Antibody substitutions at the surface of a HipA N-terminal domain

A leucine on one of the target's strands offers a hydrophobic side chain beside backbone groups open to hydrogen bonding. The target is a HipA N-terminal domain-containing protein from Gammaproteobacteria, and the binder is an antibody Fv. All structures and binding effects here are computed estimates that would need experimental confirmation.

Target sequence: MGRKVNVFMFGKLAGTIEEFNDQFAFTYSDNYKGKSVSLSLPIAQKTHLSKELHPYFTGLIPEGWLKKRFSEIQKIDERDTFGLLSANGADLLGAITVLPYVREHDSAKQVINT

Starting Fv: VH: QVQLQQSGPELVRPGASVKMSCKASGYTFTSYNMHWVKQRPGQALEWIGMIDTSNGVSTLNQKFRGKATLNVDKSSNTAYMQLSSLTSEDSAVYYCARLETNTSYWGQGTTLTVSS VL: DIQMTQSPASLSASVGETVTITCRASENIQDELTWYQQKQGKSPQLLVYNADSLAEGVPSRFSGSGSGTQFSLKINSLQPEDFGGYFCQHSATVPRTFGGGTKLEVK

Computed backbone of the complex, before any changes:
Amino acid sequence: MGRKVNVFMFGKLAGTIEEFNDQFAFTYSDNYKGKSVSLSLPIAQKTHLSKELHPYFTGLIPEGWLKKRFSEIQKIDERDTFGLLSANGADLLGAITVLPYVREHDSAKQVINT
Amino acid sequence: QVQLQQSGPELVRPGASVKMSCKASGYTFTSYNMHWVKQRPGQALEWIGMIDTSNGVSTLNQKFRGKATLNVDKSSNTAYMQLSSLTSEDSAVYYCARLETNTSYWGQGTTLTVSS
Amino acid sequence: DIQMTQSPASLSASVGETVTITCRASENIQDELTWYQQKQGKSPQLLVYNADSLAEGVPSRFSGSGSGTQFSLKINSLQPEDFGGYFCQHSATVPRTFGGGTKLEVK
């Protein structure tokens, strides 16, 4: 069963990350008109596939003892980078926020409530 | 001008494998995913899967896992699909397509006939 | 996977009539629905994207509507070139799935 989250850039829904068949897809929302979330995720390519969570998103996860602490408290394997991103996505530094998947119509409420 | 040129028709026996191609021109091949679609005569379209042409990672409709394999050759701007363990159910027209929000580009289709 | 249920499967109509084809999604897909036309022996051609936006070059007698799970394609004042196959497709998730299709035939 695949996991899915909403990705916001500067508070606007940019797209989704979906886990399926032991791989990942980042898909831009058709309504997103902002900048690419990364130079390695150009907006012209609607869907980006990868065997592991894309390195850009992996780089957003806390490092060191904090990663280990979250793994212990949240009961998420340190190597489950998507799980850690999903569980901690509201508190990331920078332009990106990762929140539980809801349909795009409802996603504006997610940003306000964080 | 975007163009997707597919390989010619195939007539094969059950149990064999076939590899068909889709050569792209008129755009930057690695900037867009390539989709593959099956259509049996008089039936609906079925999405087989897609491949990220920049890194060769593909994903398949569960129905086609073990049946279809997707690959690309970036140097020749060509996407490939291999179908294995062919049966009569695999007889169909197969399309490659570049599918974007407000545009679509389709190959002319490759007809596969699986016959004893 | 999101299933697309398209109806009717077959439809007979005369030139000048107005017809409506529907698609239902098994889950909310917002406005991420596409309509294609497919003439016999040809590749699909894009008609409508984002549920209600006409693709370039598509005549204004075509219109799409709907959101969420219920969608319609309406063709006003049918022309001879409008007879053929019509398919909906969603792009909300992977995999993309197609409706079962509608064959529009001249009466």

That leucine is target L49. Binder residues are marked VH or VL and numbered sequentially along each chain. Each variant is made from, and compared with, the incumbent, meaning the best design so far.

1. Is VH S58L deleterious to binding? Yes, severely so in the prediction. In CDR-H2, VH S58 hydrogen-bonds to target Q23, whereas the variant has no reliable pose. That bond uses the binder's backbone, which leucine retains, so the contact alone does not explain the loss.

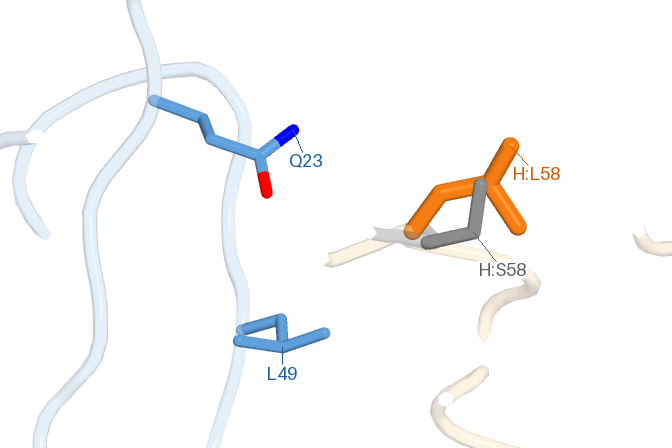
VH S58L overlaid on the earlier pose near target Q23 and L49, with the old side chain gray, the new one orange and target residues blue. Each close-up shows one of several predicted models, with close polar atoms joined by dashes; the text counts only contacts that most of the models share.

2. Imagine a variant that differs from the incumbent only by VL R96S. How would its affinity compare? Predicted affinity is far lower. This CDR-L3 arginine has no stable contact with the target, yet with serine the complex cannot be placed confidently. An indirect role, perhaps supporting the loops, is possible.

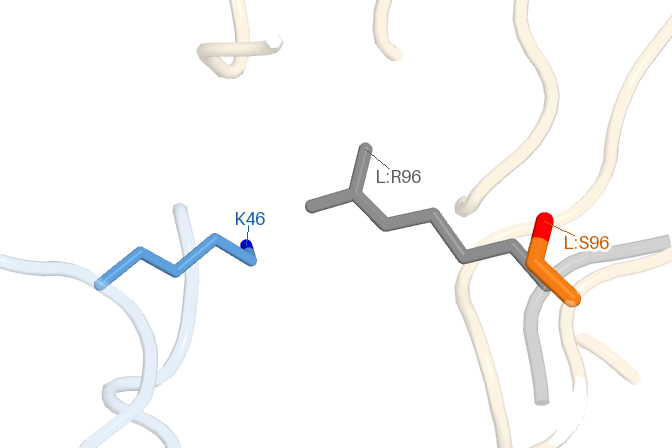
VL R96S overlaid on the earlier pose near target K46.

3. How is binding affected by VH V57P? Very negatively, in the model. The CDR-H2 valine rests against target L49, S50 and K51, while proline yields no dependable pose. Its ring restricts the backbone and may distort this closely engaged loop.

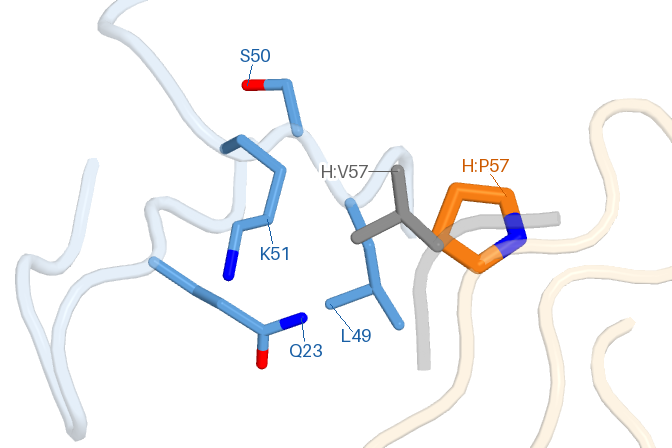
VH V57P beside target Q23, L49, S50 and K51.

4. Does VL N50R/P95R affect binding? It seems to: predicted binding improves. In CDR-L2, VL N50 only grazes target D30, and arginine also brushes target N31 and E104. In CDR-L3, VL P95 has no lasting contact, while arginine lightly meets target F20 and N21. Longer reach and positive charge near acidic residues may help, but neither substitution can be credited alone. The pair enters the incumbent.

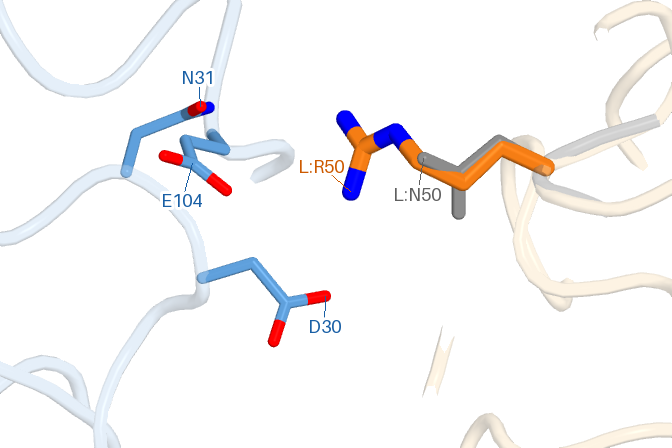
VL N50R near target D30, N31 and E104, with the old binder overlaid on the new pose.

5. Is VL R95Q deleterious? No, it is predicted to be neutral. Glutamine keeps the faint contact with target N21 and loses the one with target F20, suggesting that positive charge is dispensable here. The incumbent retains arginine.

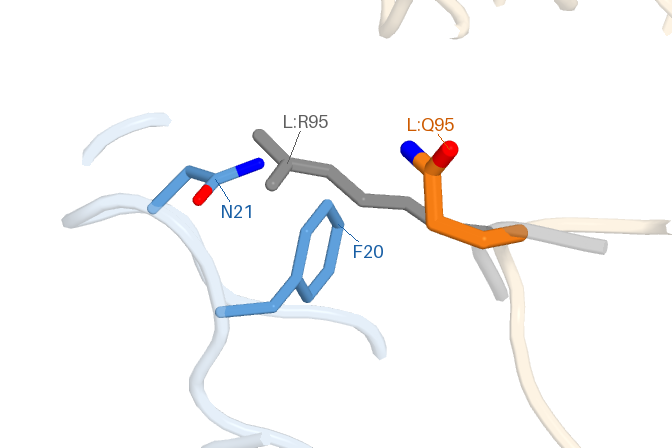
VL R95Q beside target F20 and N21.

6. Suppose the only change is VL T93H. How would affinity compare? Computed affinity is roughly unchanged. The CDR-L3 threonine packs against target E18, and histidine hydrogen-bonds to it instead. Meanwhile VH T101 loses a hydrogen bond to target K46, possibly offsetting the gain. The incumbent stands.

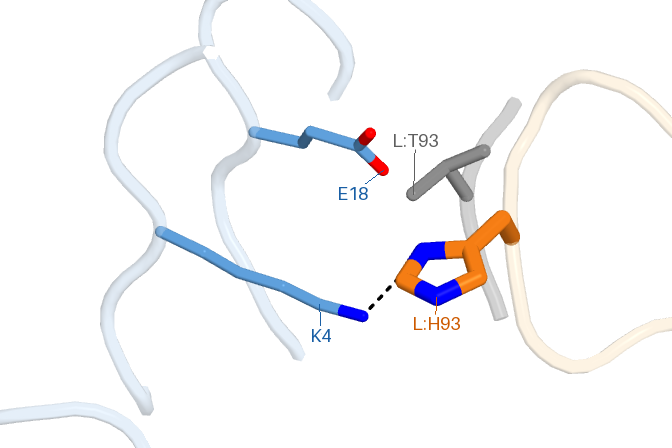
VL T93H beside target K4 and E18.

7. What does VH S31G do to binding? Very little, according to the prediction. Serine and glycine at this CDR-H1 position both skim target A44 and Q45. The bond from VH T101 to target K46 disappears again, without evident cost. Serine stays.

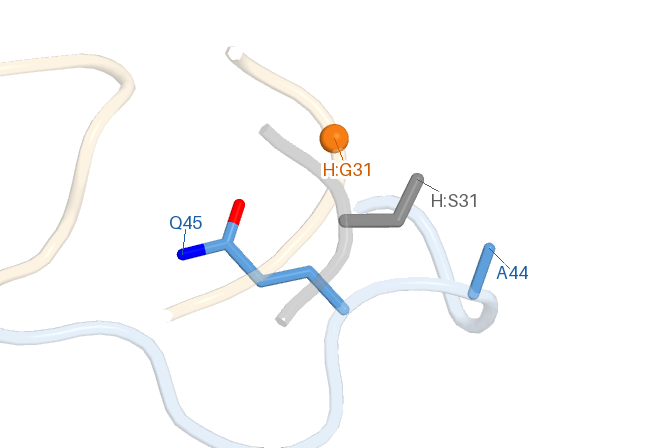
VH S31G beside target A44 and Q45.

8. Does VH S31G/S58M alter binding? It does not appear to in the model, and the pair is not kept. The glycine still skims target A44 and Q45, and methionine preserves the backbone bond to target Q23. Size alone therefore seems not to explain leucine's result at VH 58. Methionine's unbranched flexibility may matter, as may the substitutions elsewhere.

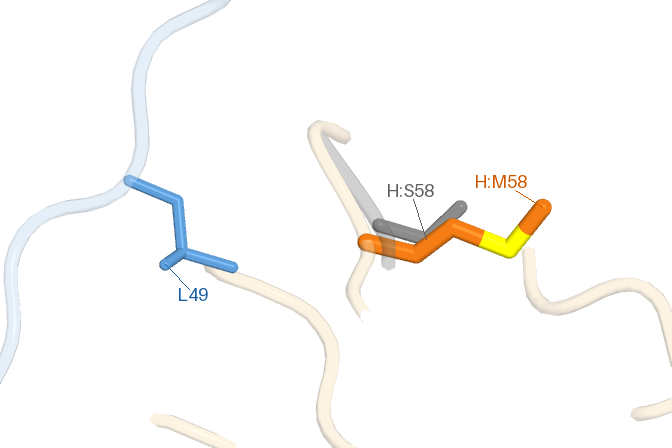
VH S58M near target L49.

9. Is VH D52E harmful to binding? Yes, the predicted harm is large. In CDR-H2, VH D52 hydrogen-bonds to target Q45 and the backbone of target L49, and also packs against that leucine. Glutamate gives no trustworthy pose. The charge is the same, so the extra methylene probably upsets a precise geometry.

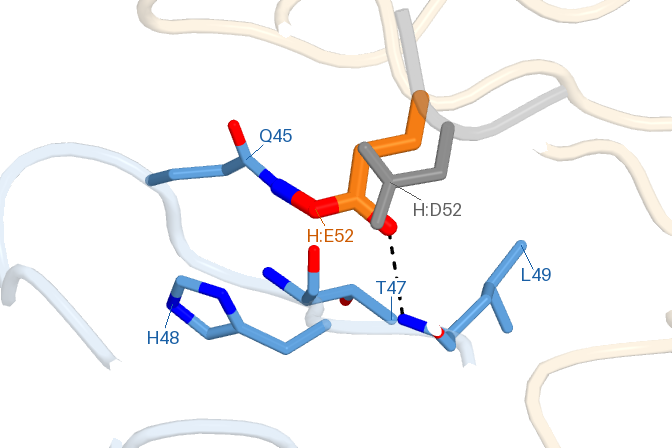
VH D52E beside target Q45, T47, H48 and L49.

10. Picture the incumbent with just VH N33D. How would its affinity compare? It is expected to be much lower. The CDR-H1 asparagine hydrogen-bonds to the backbone of target T47, while the variant has no convincing pose. Aspartate lacks the amide donor and may put an unpartnered charge against the strand.

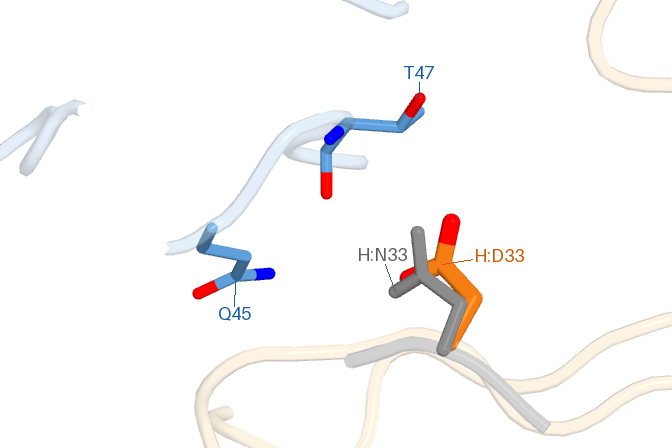
VH N33D overlaid on the earlier pose near target Q45 and T47.

11. How does binding respond to VH M50Y? Predicted binding falls sharply. Like methionine, tyrosine packs against target L49 from CDR-H2. However, VH N33 loses its bond to target T47, and VH T101 stops packing against target D30. The rigid ring plausibly displaces neighbouring parts of the interface.

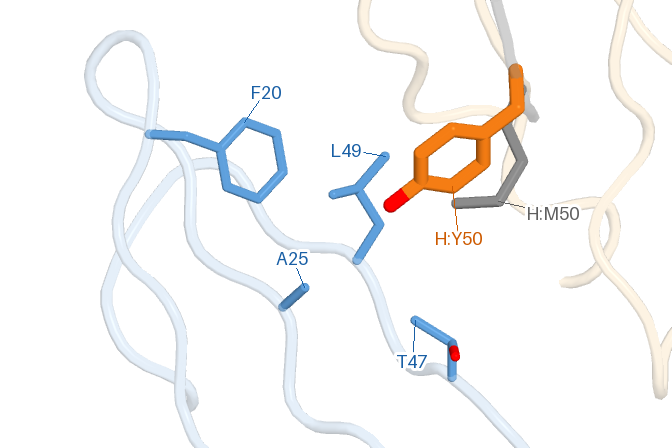
VH M50Y among target F20, A25, T47 and L49.

12. Does VH D52S affect binding? It seems to: modelled binding weakens greatly. Serine still lies against target L49 but makes neither of aspartate's hydrogen bonds. Taken with the glutamate result, this suggests a need for both the right reach and the right polar group.

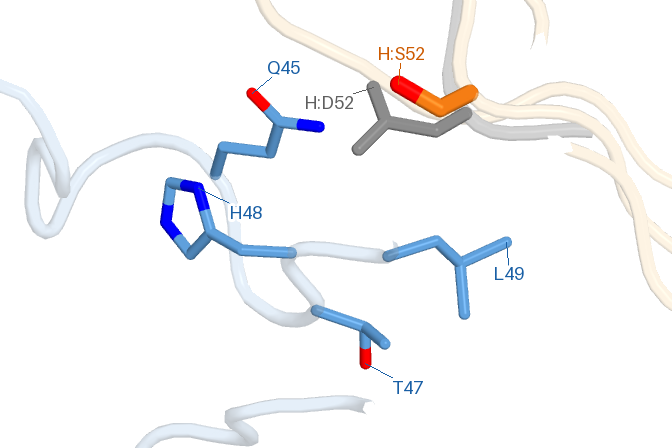
VH D52S beside target Q45, T47, H48 and L49.

13. Is VH N33F deleterious? Yes, predicted binding is weaker. Phenylalanine trades the hydrogen bond to target T47 for packing against target T47 and L49. VH M50 then loses contact with target L49, and VH T101 no longer packs against target D30. The ring may be too bulky to share this space.

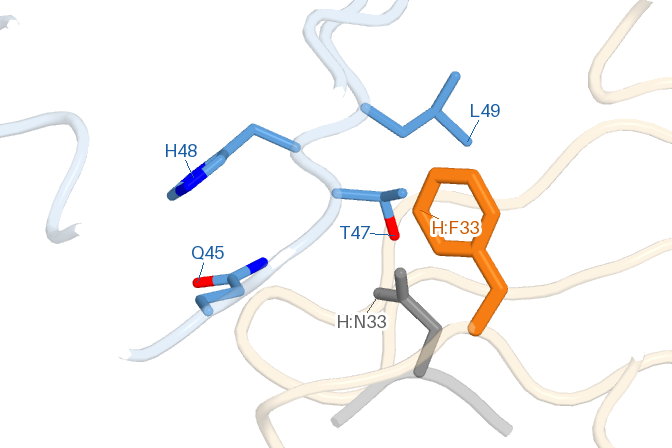
VH N33F beside target Q45, T47, H48 and L49.

14. Imagine a variant carrying VH E100D/T101A. How would its affinity compare? Computed affinity is lower. In CDR-H3, VH E100 just reaches target K46, while the shorter aspartate makes no steady contact. VH T101 packs against target D30 and hydrogen-bonds to it and to target K46, whereas alanine only grazes both. The missing hydroxyl is a plausible cause, but the two substitutions are not separated.

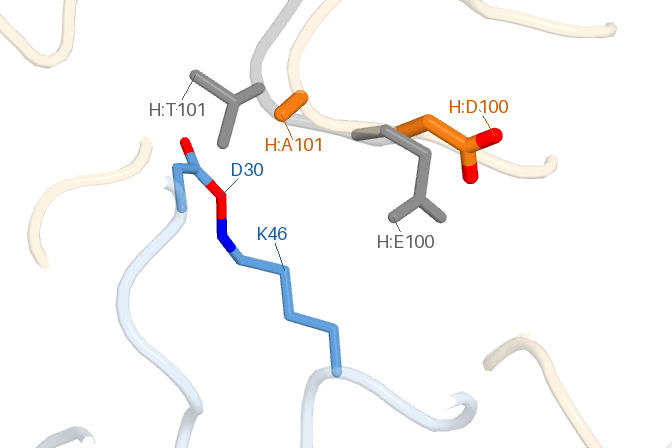
VH E100D/T101A near target D30 and K46.

15. How is binding affected by VL T93S? Positively, in the prediction. Serine replaces threonine's packing against target E18 with a hydrogen bond. VH S31 gains bonds to the backbone of target A44 and K46, while VH T101 loses its packing against target D30 and its bond to target K46. Histidine also bonds to target E18 without benefit, so serine's small size may matter by letting the Fv settle differently. This variant becomes the incumbent.

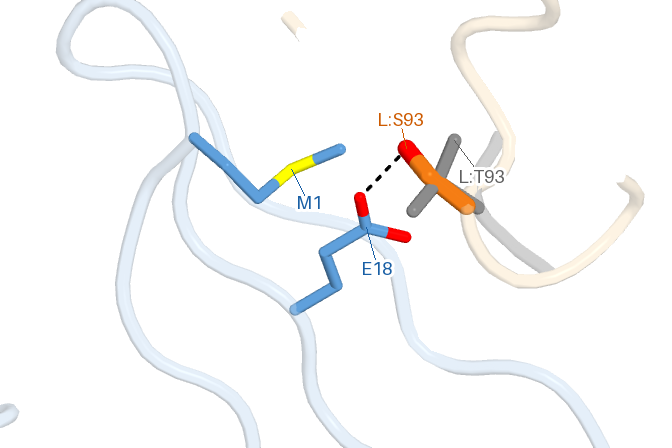
VL T93S beside target M1 and E18.

16. Does VH N33L change binding? It seems to: predicted binding strengthens. In this incumbent, VH N33 merely packs against target T47. Leucine covers both target T47 and L49, and VH M50 gains contact with target F20. A medium hydrophobic side chain appears to suit this space better than charged aspartate or bulky phenylalanine, though those are tested on an earlier incumbent. Leucine is carried forward.

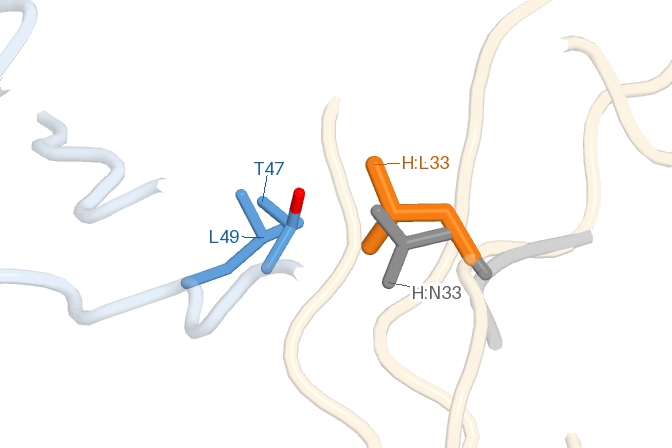
VH N33L beside target T47 and L49.

The best design combines VH N33L with VL N50R/T93S/P95R. It has a confidently modelled interface and is predicted to bind far better than the starting Fv.

Final Fv: VH: QVQLQQSGPELVRPGASVKMSCKASGYTFTSYLMHWVKQRPGQALEWIGMIDTSNGVSTLNQKFRGKATLNVDKSSNTAYMQLSSLTSEDSAVYYCARLETNTSYWGQGTTLTVSS VL: DIQMTQSPASLSASVGETVTITCRASENIQDELTWYQQKQGKSPQLLVYRADSLAEGVPSRFSGSGSGTQFSLKINSLQPEDFGGYFCQHSASVRRTFGGGTKLEVK

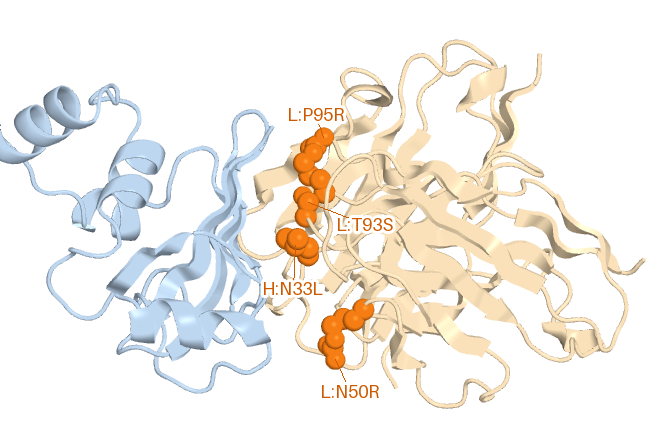
The final complex, with the target pale blue, the binder pale orange and side chains that differ from the start as orange spheres.

The predictions favor a binder that surrounds target L49 with moderately sized hydrophobic side chains: leucine at VH 33, methionine at VH 50 and valine at VH 57. They also favor aspartate at VH 52, bonding to target Q45 and the L49 backbone. Nearby, target F20 takes packing from VH M50, VH T59, VL V94 and VL R95, while target Q23 bonds to VH T59 and the backbone of VH 58.

Around this core, the modelled interface uses small hydroxyl side chains, with VL S93 at target E18 and VH T101 at target D30, plus a salt bridge from VL D31 to target R103. Arginine at VL 50 is favored as part of a pair, with arginine or glutamine at VL 95.

The predictions argue against aromatic rings at VH 33 or 50, aspartate at VH 33, glutamate or serine at VH 52, proline at VH 57, leucine at VH 58 and the VH E100D/T101A pair. They also favor keeping VL R96, despite its lack of steady contact with the target.